The target was a type II toxin-antitoxin system RelE/ParE family toxin from a Flavobacteriales bacterium.

Target sequence: MAKAVRWTPQAIDSYIEVLAWLRKQWTAKEEQHFVEDVERTVRYIVKFPRGFRSAGHARLREAPIKPYNLLLYRIDPAAIVIIGLFDMRRHPKALRHLKRGWREK

Starting minibinder sequence: MAWRAAYLREARKNPDARRELNALQDEFQEILDELVESYTGDDEEEVEARMRAEDDAFWENFERIVERYLQ

Structure prediction before any mutation:
């Protein structure tokens, strides 16, 4: 029923990068809230893998994490694979793709 | 053409836009928590479909807020 969760090396690196940026810009409490939001979002995904919108590929989906981040994940037969954590401001091609998805329909 | 991330970044510099987007996401998280907590195992497909509908509504509202502050 519930799938295992796996983080790619890229996803781990992207998560560490966001945390490092938050530590420089925000308080320790804000960093902890972000960590909690990531964990909460992964729990939603494990429970309901298709509950978040498509990221433009059949198996890729994206979940929003406050304040401006996207958690990208892939649904595999035996696992939920976390692909990365991306700031929508820093990934213009990915964001442009998402924006087109919002507006095409 | 799709707009650039620079425009979204400019809207997010506005304190009012930030407050609205944060409030929107807080409401979305509360809805998701309620859906997950109320799930009894009988209606997995129905709960997932409702979650998808709420996610679609979230993104529609997110885009509207961002676009309003880009004007």
């Amino acid at each position: 029923m519930a799938k295992a969760v796996r983080w790619t090396p890229q996803a781990i690196d992207s998560y560490i990068e966001v945390l490092a940026w938050l530590r420089k810009q925000w308080t320790a409490k804000e960093e902890q809230h972000f960590v909690e939001d990531v964990e909460r979002t992964v729990r939603y995904i494990v429970k309901f893998p298709r509950g978040f919108r498509s990221a433009g590929h059949a198996r890729l989906r994206e979940a929003p994490i406050k304040p401006y981040n996207l958690l990208l994940y892939r649904i595999d037969p035996a696992a939920i694979v976390i692909i990365g954590l991306f700031d929508m401001r820093r990934h213009p091609k990915a964001l442009r793709h998402l924006k087109r998805g919002w507006r095409e329909k | 053409m799709a707009w650039r991330a620079a425009y979204l970044r400019e809207a997010r510099k506005n304190p009012d836009a930030r407050r609205e987007l944060n409030a929107l996401q807080d409401e979305f998280q509360e809805i998701l928590d309620e859906l997950v907590e109320s799930y009894t195992g009988d209606d997995e497909e129905e709960v997932e479909a409702r979650m998808r509908a709420e996610d679609d509504a979230f993104w529609e509202n997110f885009e509207r807020i961002v676009e309003r502050y880009l004007q």

All structures were predicted, and each effect reflects a computed assessment of the interface rather than a measurement.

The first variant, Ala2→Ser/Glu48→Asp, ranked worse than the starting binder, which remained the parent. In the binder's third helix, Glu48 had rested against target Phe48 and Arg50 and hydrogen-bonded to the Arg50 backbone. Aspartate, one methylene shorter, only grazed that loop, and binder Glu44 and Arg52 lost packing too. Ser2 gave up just a marginal contact with target Arg96. Lost reach at position 48 seemed the likelier cause, although the two replacements were not separated.

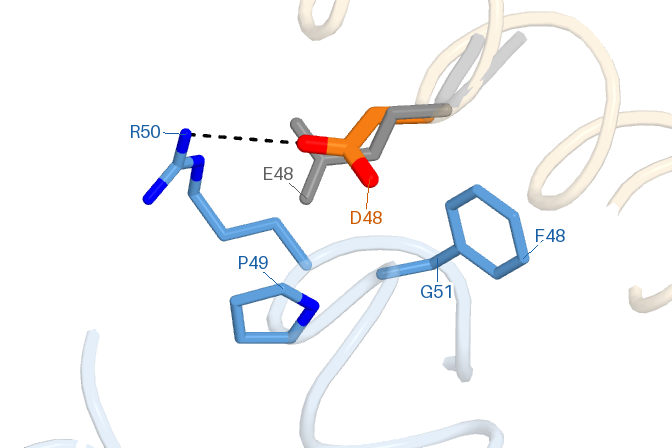
Binder Glu48→Asp beside target Phe48, Pro49, Arg50 and Gly51, with the old side chain gray, the new one orange and target residues blue. Here and below, any dashes link polar atoms that lie close in one sampled model; some don't hold up in repeat predictions, and the text doesn't count them.

Ala5→Ile/Tyr39→Phe was computed to be unfavorable. Ala5, in the binder's first helix, had touched target Pro92, whereas the branched isoleucine found no stable partner. In the loop between the binder's second and third helices, position 39 still met target Phe48 without its hydroxyl. Either replacement could have contributed.

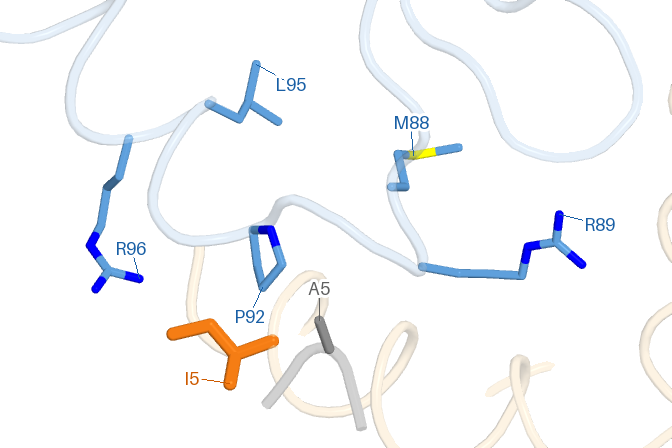
Binder Ala5→Ile near target Met88, Arg89, Pro92, Leu95 and Arg96.

With Arg12→Tyr/Trp59→Asp, predicted binding was far weaker, and the binder could no longer be placed reliably on the target. Arg12 in its first helix had lain against target Arg89, while Trp59 in its third had covered target Arg53, Pro64, Leu70 and Met88. Putting a small carboxylate on that largely nonpolar patch was plausibly costly, but the tyrosine may have shared the blame.

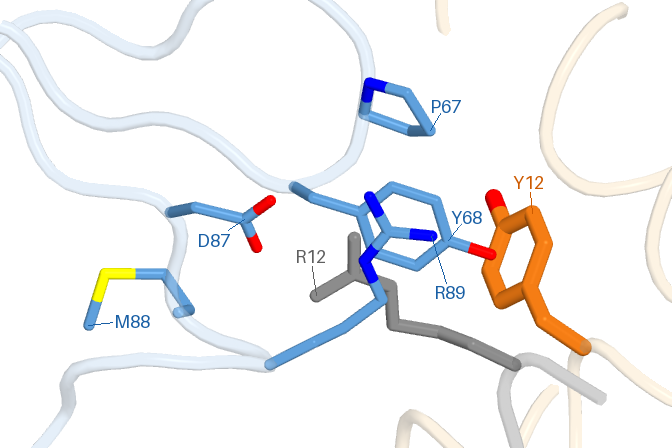
Binder Arg12→Tyr with target Pro67, Tyr68, Asp87, Met88 and Arg89.

Ala5→Tyr scored about level with the parent and was not kept. The tyrosine leaned on target Pro92 just as alanine had, so the much larger side chain brought the binder no new partner.

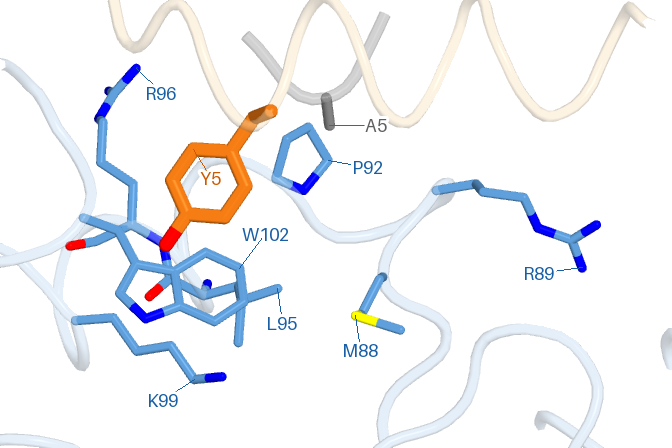
Binder Ala5→Tyr among target residues including Pro92, Leu95 and Arg96.

Glu63→His was predicted to be harmless, though not helpful. This position in the binder's third helix had made no consistent contact, and histidine merely brushed target Arg53. It probably lay too far toward the rim for the lost charge to matter.

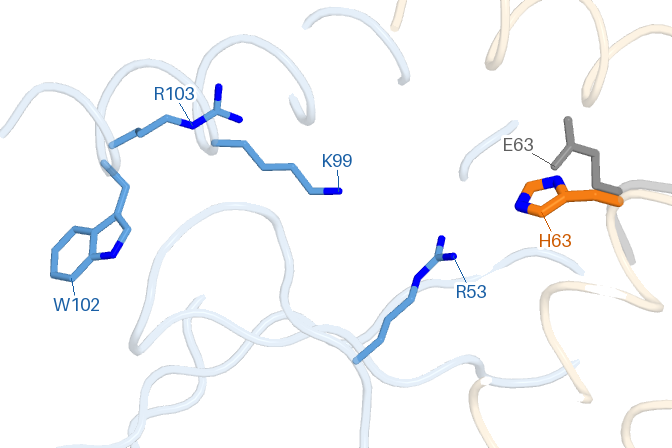
Binder Glu63→His with target Arg53, Lys99, Trp102 and Arg103.

Leu21→Phe/Val36→Arg ranked far worse than the parent and gave no trustworthy model of the complex. Both positions belonged to the binder's second helix, where Leu21 had met target Tyr68 and Val36 had nestled against target Tyr44 and Phe48. A long, charged arginine may have fitted poorly in place of a compact valine, or phenylalanine may have crowded its site. This variant could not distinguish the two.

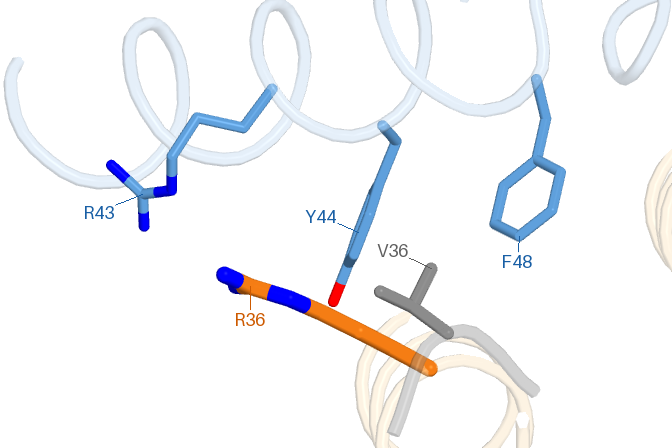
Binder Val36→Arg beside target Arg43, Tyr44 and Phe48.

Gln25→Phe gave stronger predicted binding, and this variant became the parent. From the binder's second helix, glutamine had contacted only target Lys66. Phenylalanine spread across target Pro64, Ile65, Lys66 and Pro67. Proline rings and the hydrocarbon stem of lysine offer good surfaces for an aromatic ring, so broader nonpolar packing probably explained the gain. It came even though binder Gln29 lost its hydrogen bond to target Arg40.

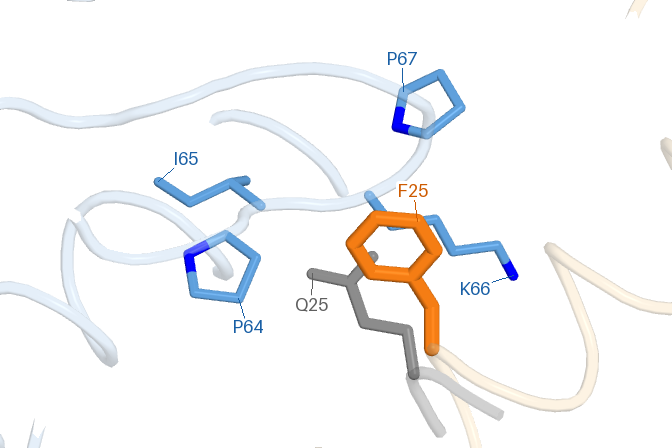
Binder Gln25→Phe with target Pro64, Ile65, Lys66 and Pro67.

On the new parent, Glu48→Met was computed to be neutral and was not retained. Methionine could not keep glutamate's hydrogen bond to the target Arg50 backbone, but it lay along target Phe48, Pro49 and Arg50. Elsewhere, binder Gln29 gained hydrogen bonds to target Asp37 and Arg40, and binder Ala5 reached target Arg89. Taken with the aspartate variant, this suggested that reach mattered more than negative charge here, although the other gains may have masked a loss.

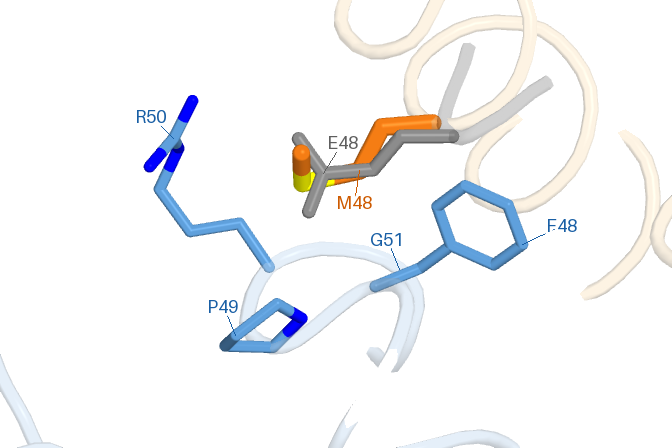
Binder Glu48→Met alongside the target loop from Phe48 to Gly51.

Tyr39→Phe/Glu48→Arg scored far below the parent. Binder Phe39 kept target Phe48 and added Lys47, but binder Arg48 lost the Phe48 contact and brought a positive charge close to target Arg50. The binder shifted: its Glu44 left target Phe48 and its Arg52 lost a backbone hydrogen bond with target Gly51, although its Gln29 regained the bond to target Arg40. Charge repulsion was a reasonable explanation. However, Tyr39→Phe had now appeared in two unfavorable variants, never alone, and could not be cleared.

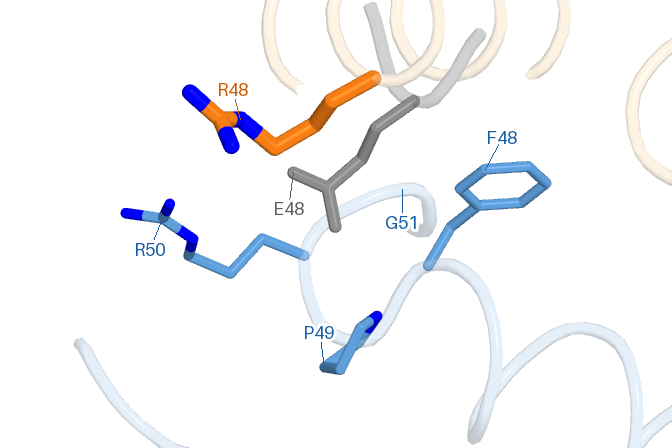
Binder Glu48→Arg near target Phe48, Pro49, Arg50 and Gly51.

Arg12→Lys left predicted binding about the same, and the parent stood. The binder's arginine had rested on target Tyr68 and Arg89 despite sharing the latter's charge. Lysine lost that packing and stayed close to the same charge, which implied that the packing had contributed little.

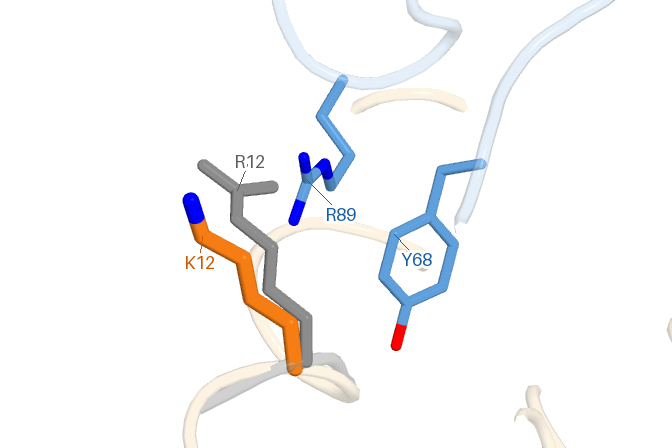
Binder Arg12→Lys with target Tyr68 and Arg89.

Glu44→Tyr/Met51→Phe was computed to be favorable, and both replacements in the third helix joined Phe25 in the parent. Binder Tyr44 met target Phe48, as glutamate had. Binder Phe51 kept methionine's contacts with target Phe48, Gly51 and Phe52 and also reached target Tyr44. The new rings may have complemented this aromatic patch better, but neither could be credited alone.

The surrounding contacts changed as well. Binder Gln29 gained hydrogen bonds to target Asp37 and Arg40, plus one from its backbone to target Tyr44. Meanwhile, binder Glu48 and Arg52 lost their hydrogen bonds to the target backbone at Arg50 and Gly51, and binder Trp59 parted from target Met88.

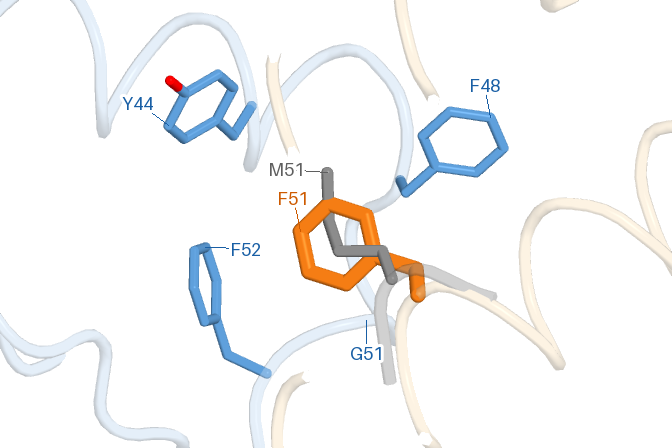
Binder Met51→Phe among target Tyr44, Phe48, Gly51 and Phe52.

Gln29→His/Arg52→Gln ranked alongside this parent and was not adopted. In the binder's second helix, histidine preserved the hydrogen bonds to target Arg40 and Tyr44 but lost the one to Asp37. In the third, Gln52 stayed against target Gly51, bonded to the target Arg50 backbone and removed a positive charge near target Arg61. These effects may have cancelled, or each may have been small.

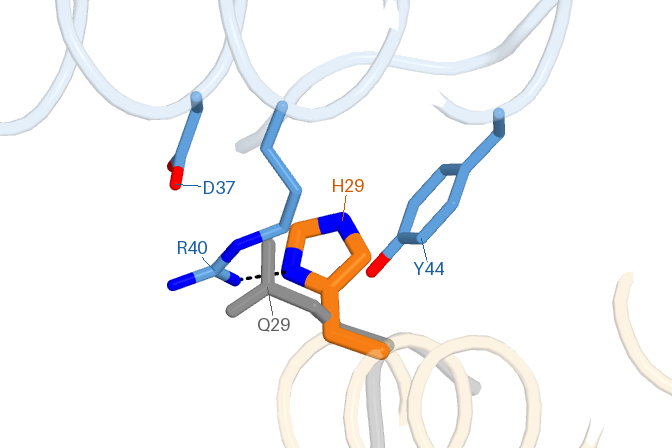
Binder Gln29→His with target Asp37, Arg40 and Tyr44.

Trp59→Gln was predicted to be very harmful. The binder's indole ring had spanned target Arg53, Pro64 and Leu70, whereas glutamine held only Arg53. Binder Phe28 also came away from target Pro64. This single replacement isolated the importance of Trp59, whose broad ring apparently both covered nonpolar surface and supported neighboring packing. The earlier variant with aspartate here fitted the same reading.

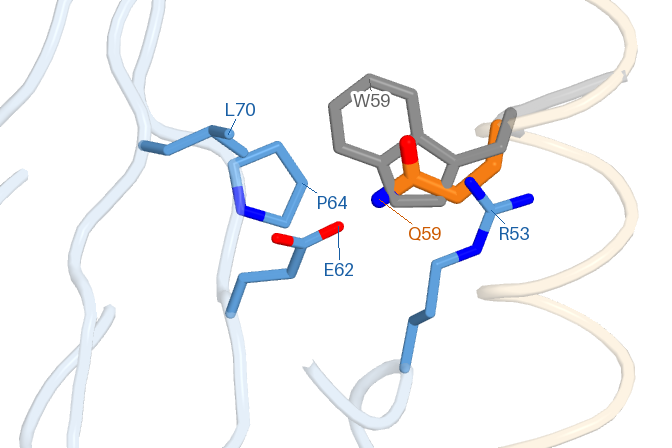
Binder Trp59→Gln beside target Arg53, Glu62, Pro64 and Leu70.

Predicted binding was much weaker with Leu32→Glu, and no dependable bound arrangement emerged. Leucine, in the binder's second helix, had sat against target Tyr44 and Phe52. A carboxylate there would have had to shed water to enter an aromatic patch, a likely reason for so large a penalty.

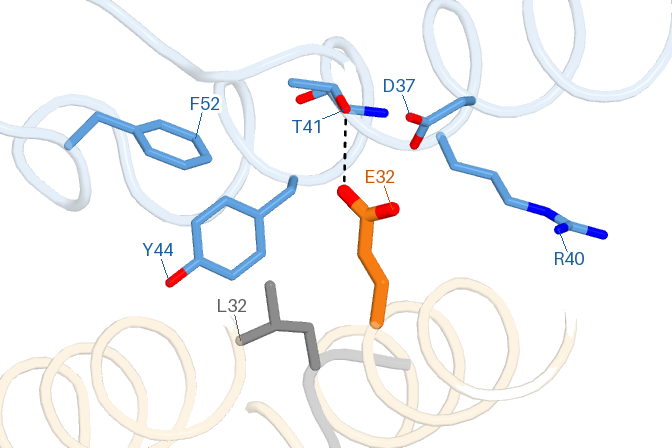
Binder Leu32→Glu with target Asp37, Arg40, Thr41, Tyr44 and Phe52.

Val47→Lys/Arg52→Gln scored roughly the same as the parent, which was retained. In the binder's third helix, lysine maintained valine's contact with target Phe48, presumably through its methylene chain. Gln52 again bonded to the target Arg50 backbone and removed the like charge near target Arg61, while binder Phe62 picked up target Met88. Twice, then, a variant with seemingly better chemistry at position 52 had brought no net gain.

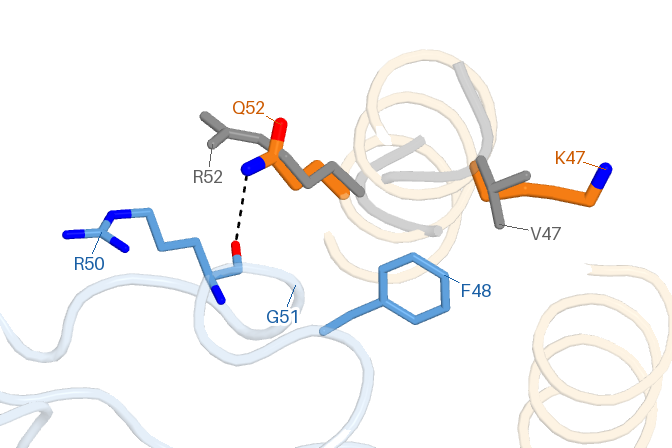
Binder Val47→Lys/Arg52→Gln near target Phe48, Arg50 and Gly51.

Val36→Ile was predicted to be harmless but was not carried forward. Isoleucine kept the binder's contacts with target Lys47 and Phe48 and added target Tyr44, and binder Phe62 again reached target Met88. The site apparently had room for a slightly larger nonpolar group, yet the extra contacts did not improve the ranking.

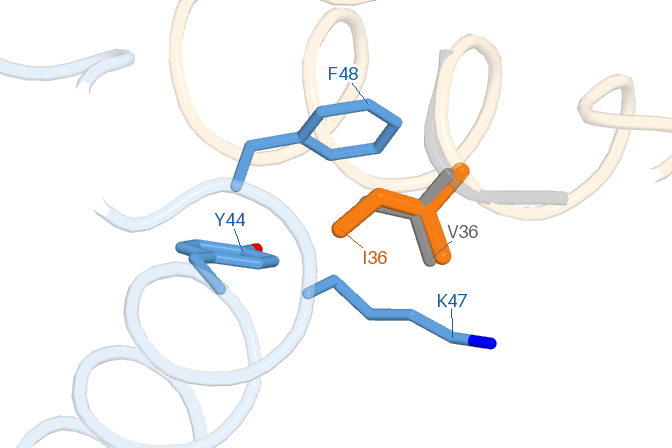
Binder Val36→Ile beside target Tyr44, Lys47 and Phe48.

Asn22→Asp made little difference to predicted binding. Asparagine, in the binder's second helix, had lain against target Lys66, and aspartate only skimmed that lysine despite its opposite charge. Binder Asp26 already formed a salt bridge with it in the parent, perhaps leaving little for a second acid to add.

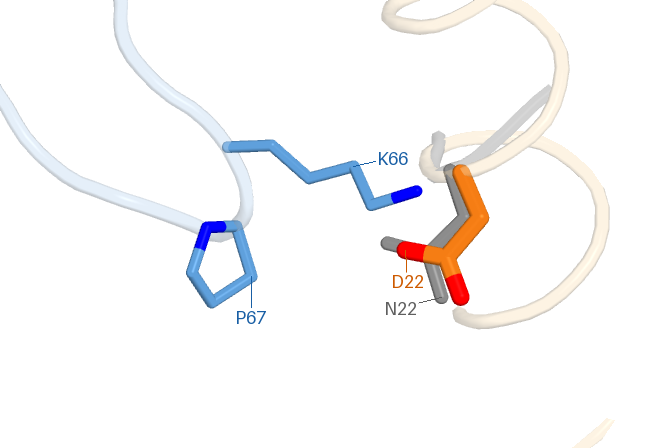
Binder Asn22→Asp with target Lys66 and Pro67.

The best design overall carried Gln25→Phe/Glu44→Tyr/Met51→Phe. It ranked better than the starting binder, and its interface was predicted with confidence.

Final sequence: MAWRAAYLREARKNPDARRELNALFDEFQEILDELVESYTGDDYEEVEARFRAEDDAFWENFERIVERYLQ

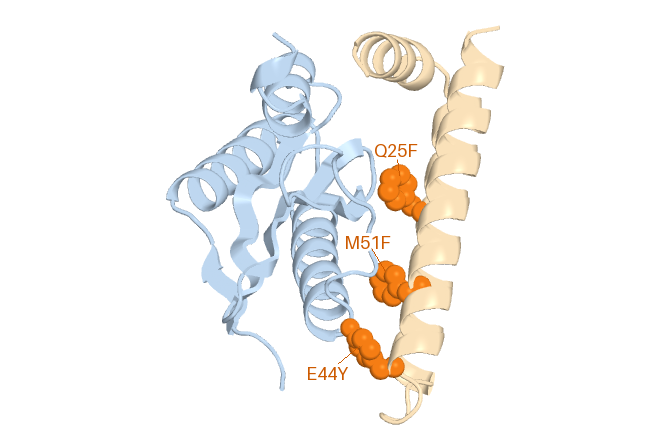
The whole final complex, with the target pale blue, the binder pale orange and the side chains of Gln25→Phe/Glu44→Tyr/Met51→Phe as orange spheres.

Taken together, the predictions favored nonpolar coverage of two target regions by the binder's second and third helices. Around target Pro64, they favored large aromatic side chains: binder Phe25 along the stretch to Pro67, and Trp59 across target Arg53, Pro64 and Leu70. Single replacements supported both, while binder Phe28 and Phe58 supplied packing that was never varied. At target Tyr44, Phe48 and Phe52, the preferred binder had a nonpolar Leu32, valine or isoleucine at 36, and the aromatic pair Tyr44 and Phe51, which was tested only as a pair.

Polar contacts bordered these regions, from binder Asp26 to target Lys66, Gln29 to target Asp37 and Arg40, and Asp33 to target Tyr44. Binder position 48 did equally well with glutamate or methionine, both long enough to reach the target's Phe48 loop. Binder positions 5, 12, 22, 29, 47, 52 and 63 each tolerated a replacement without predicted benefit.

The predictions argued most directly against a carboxylate at binder position 32 and a smaller, polar residue at 59. With less certainty, because the evidence came from paired replacements, they also disfavored arginine at 36 and either a short aspartate or a positively charged arginine at 48, next to target Arg50.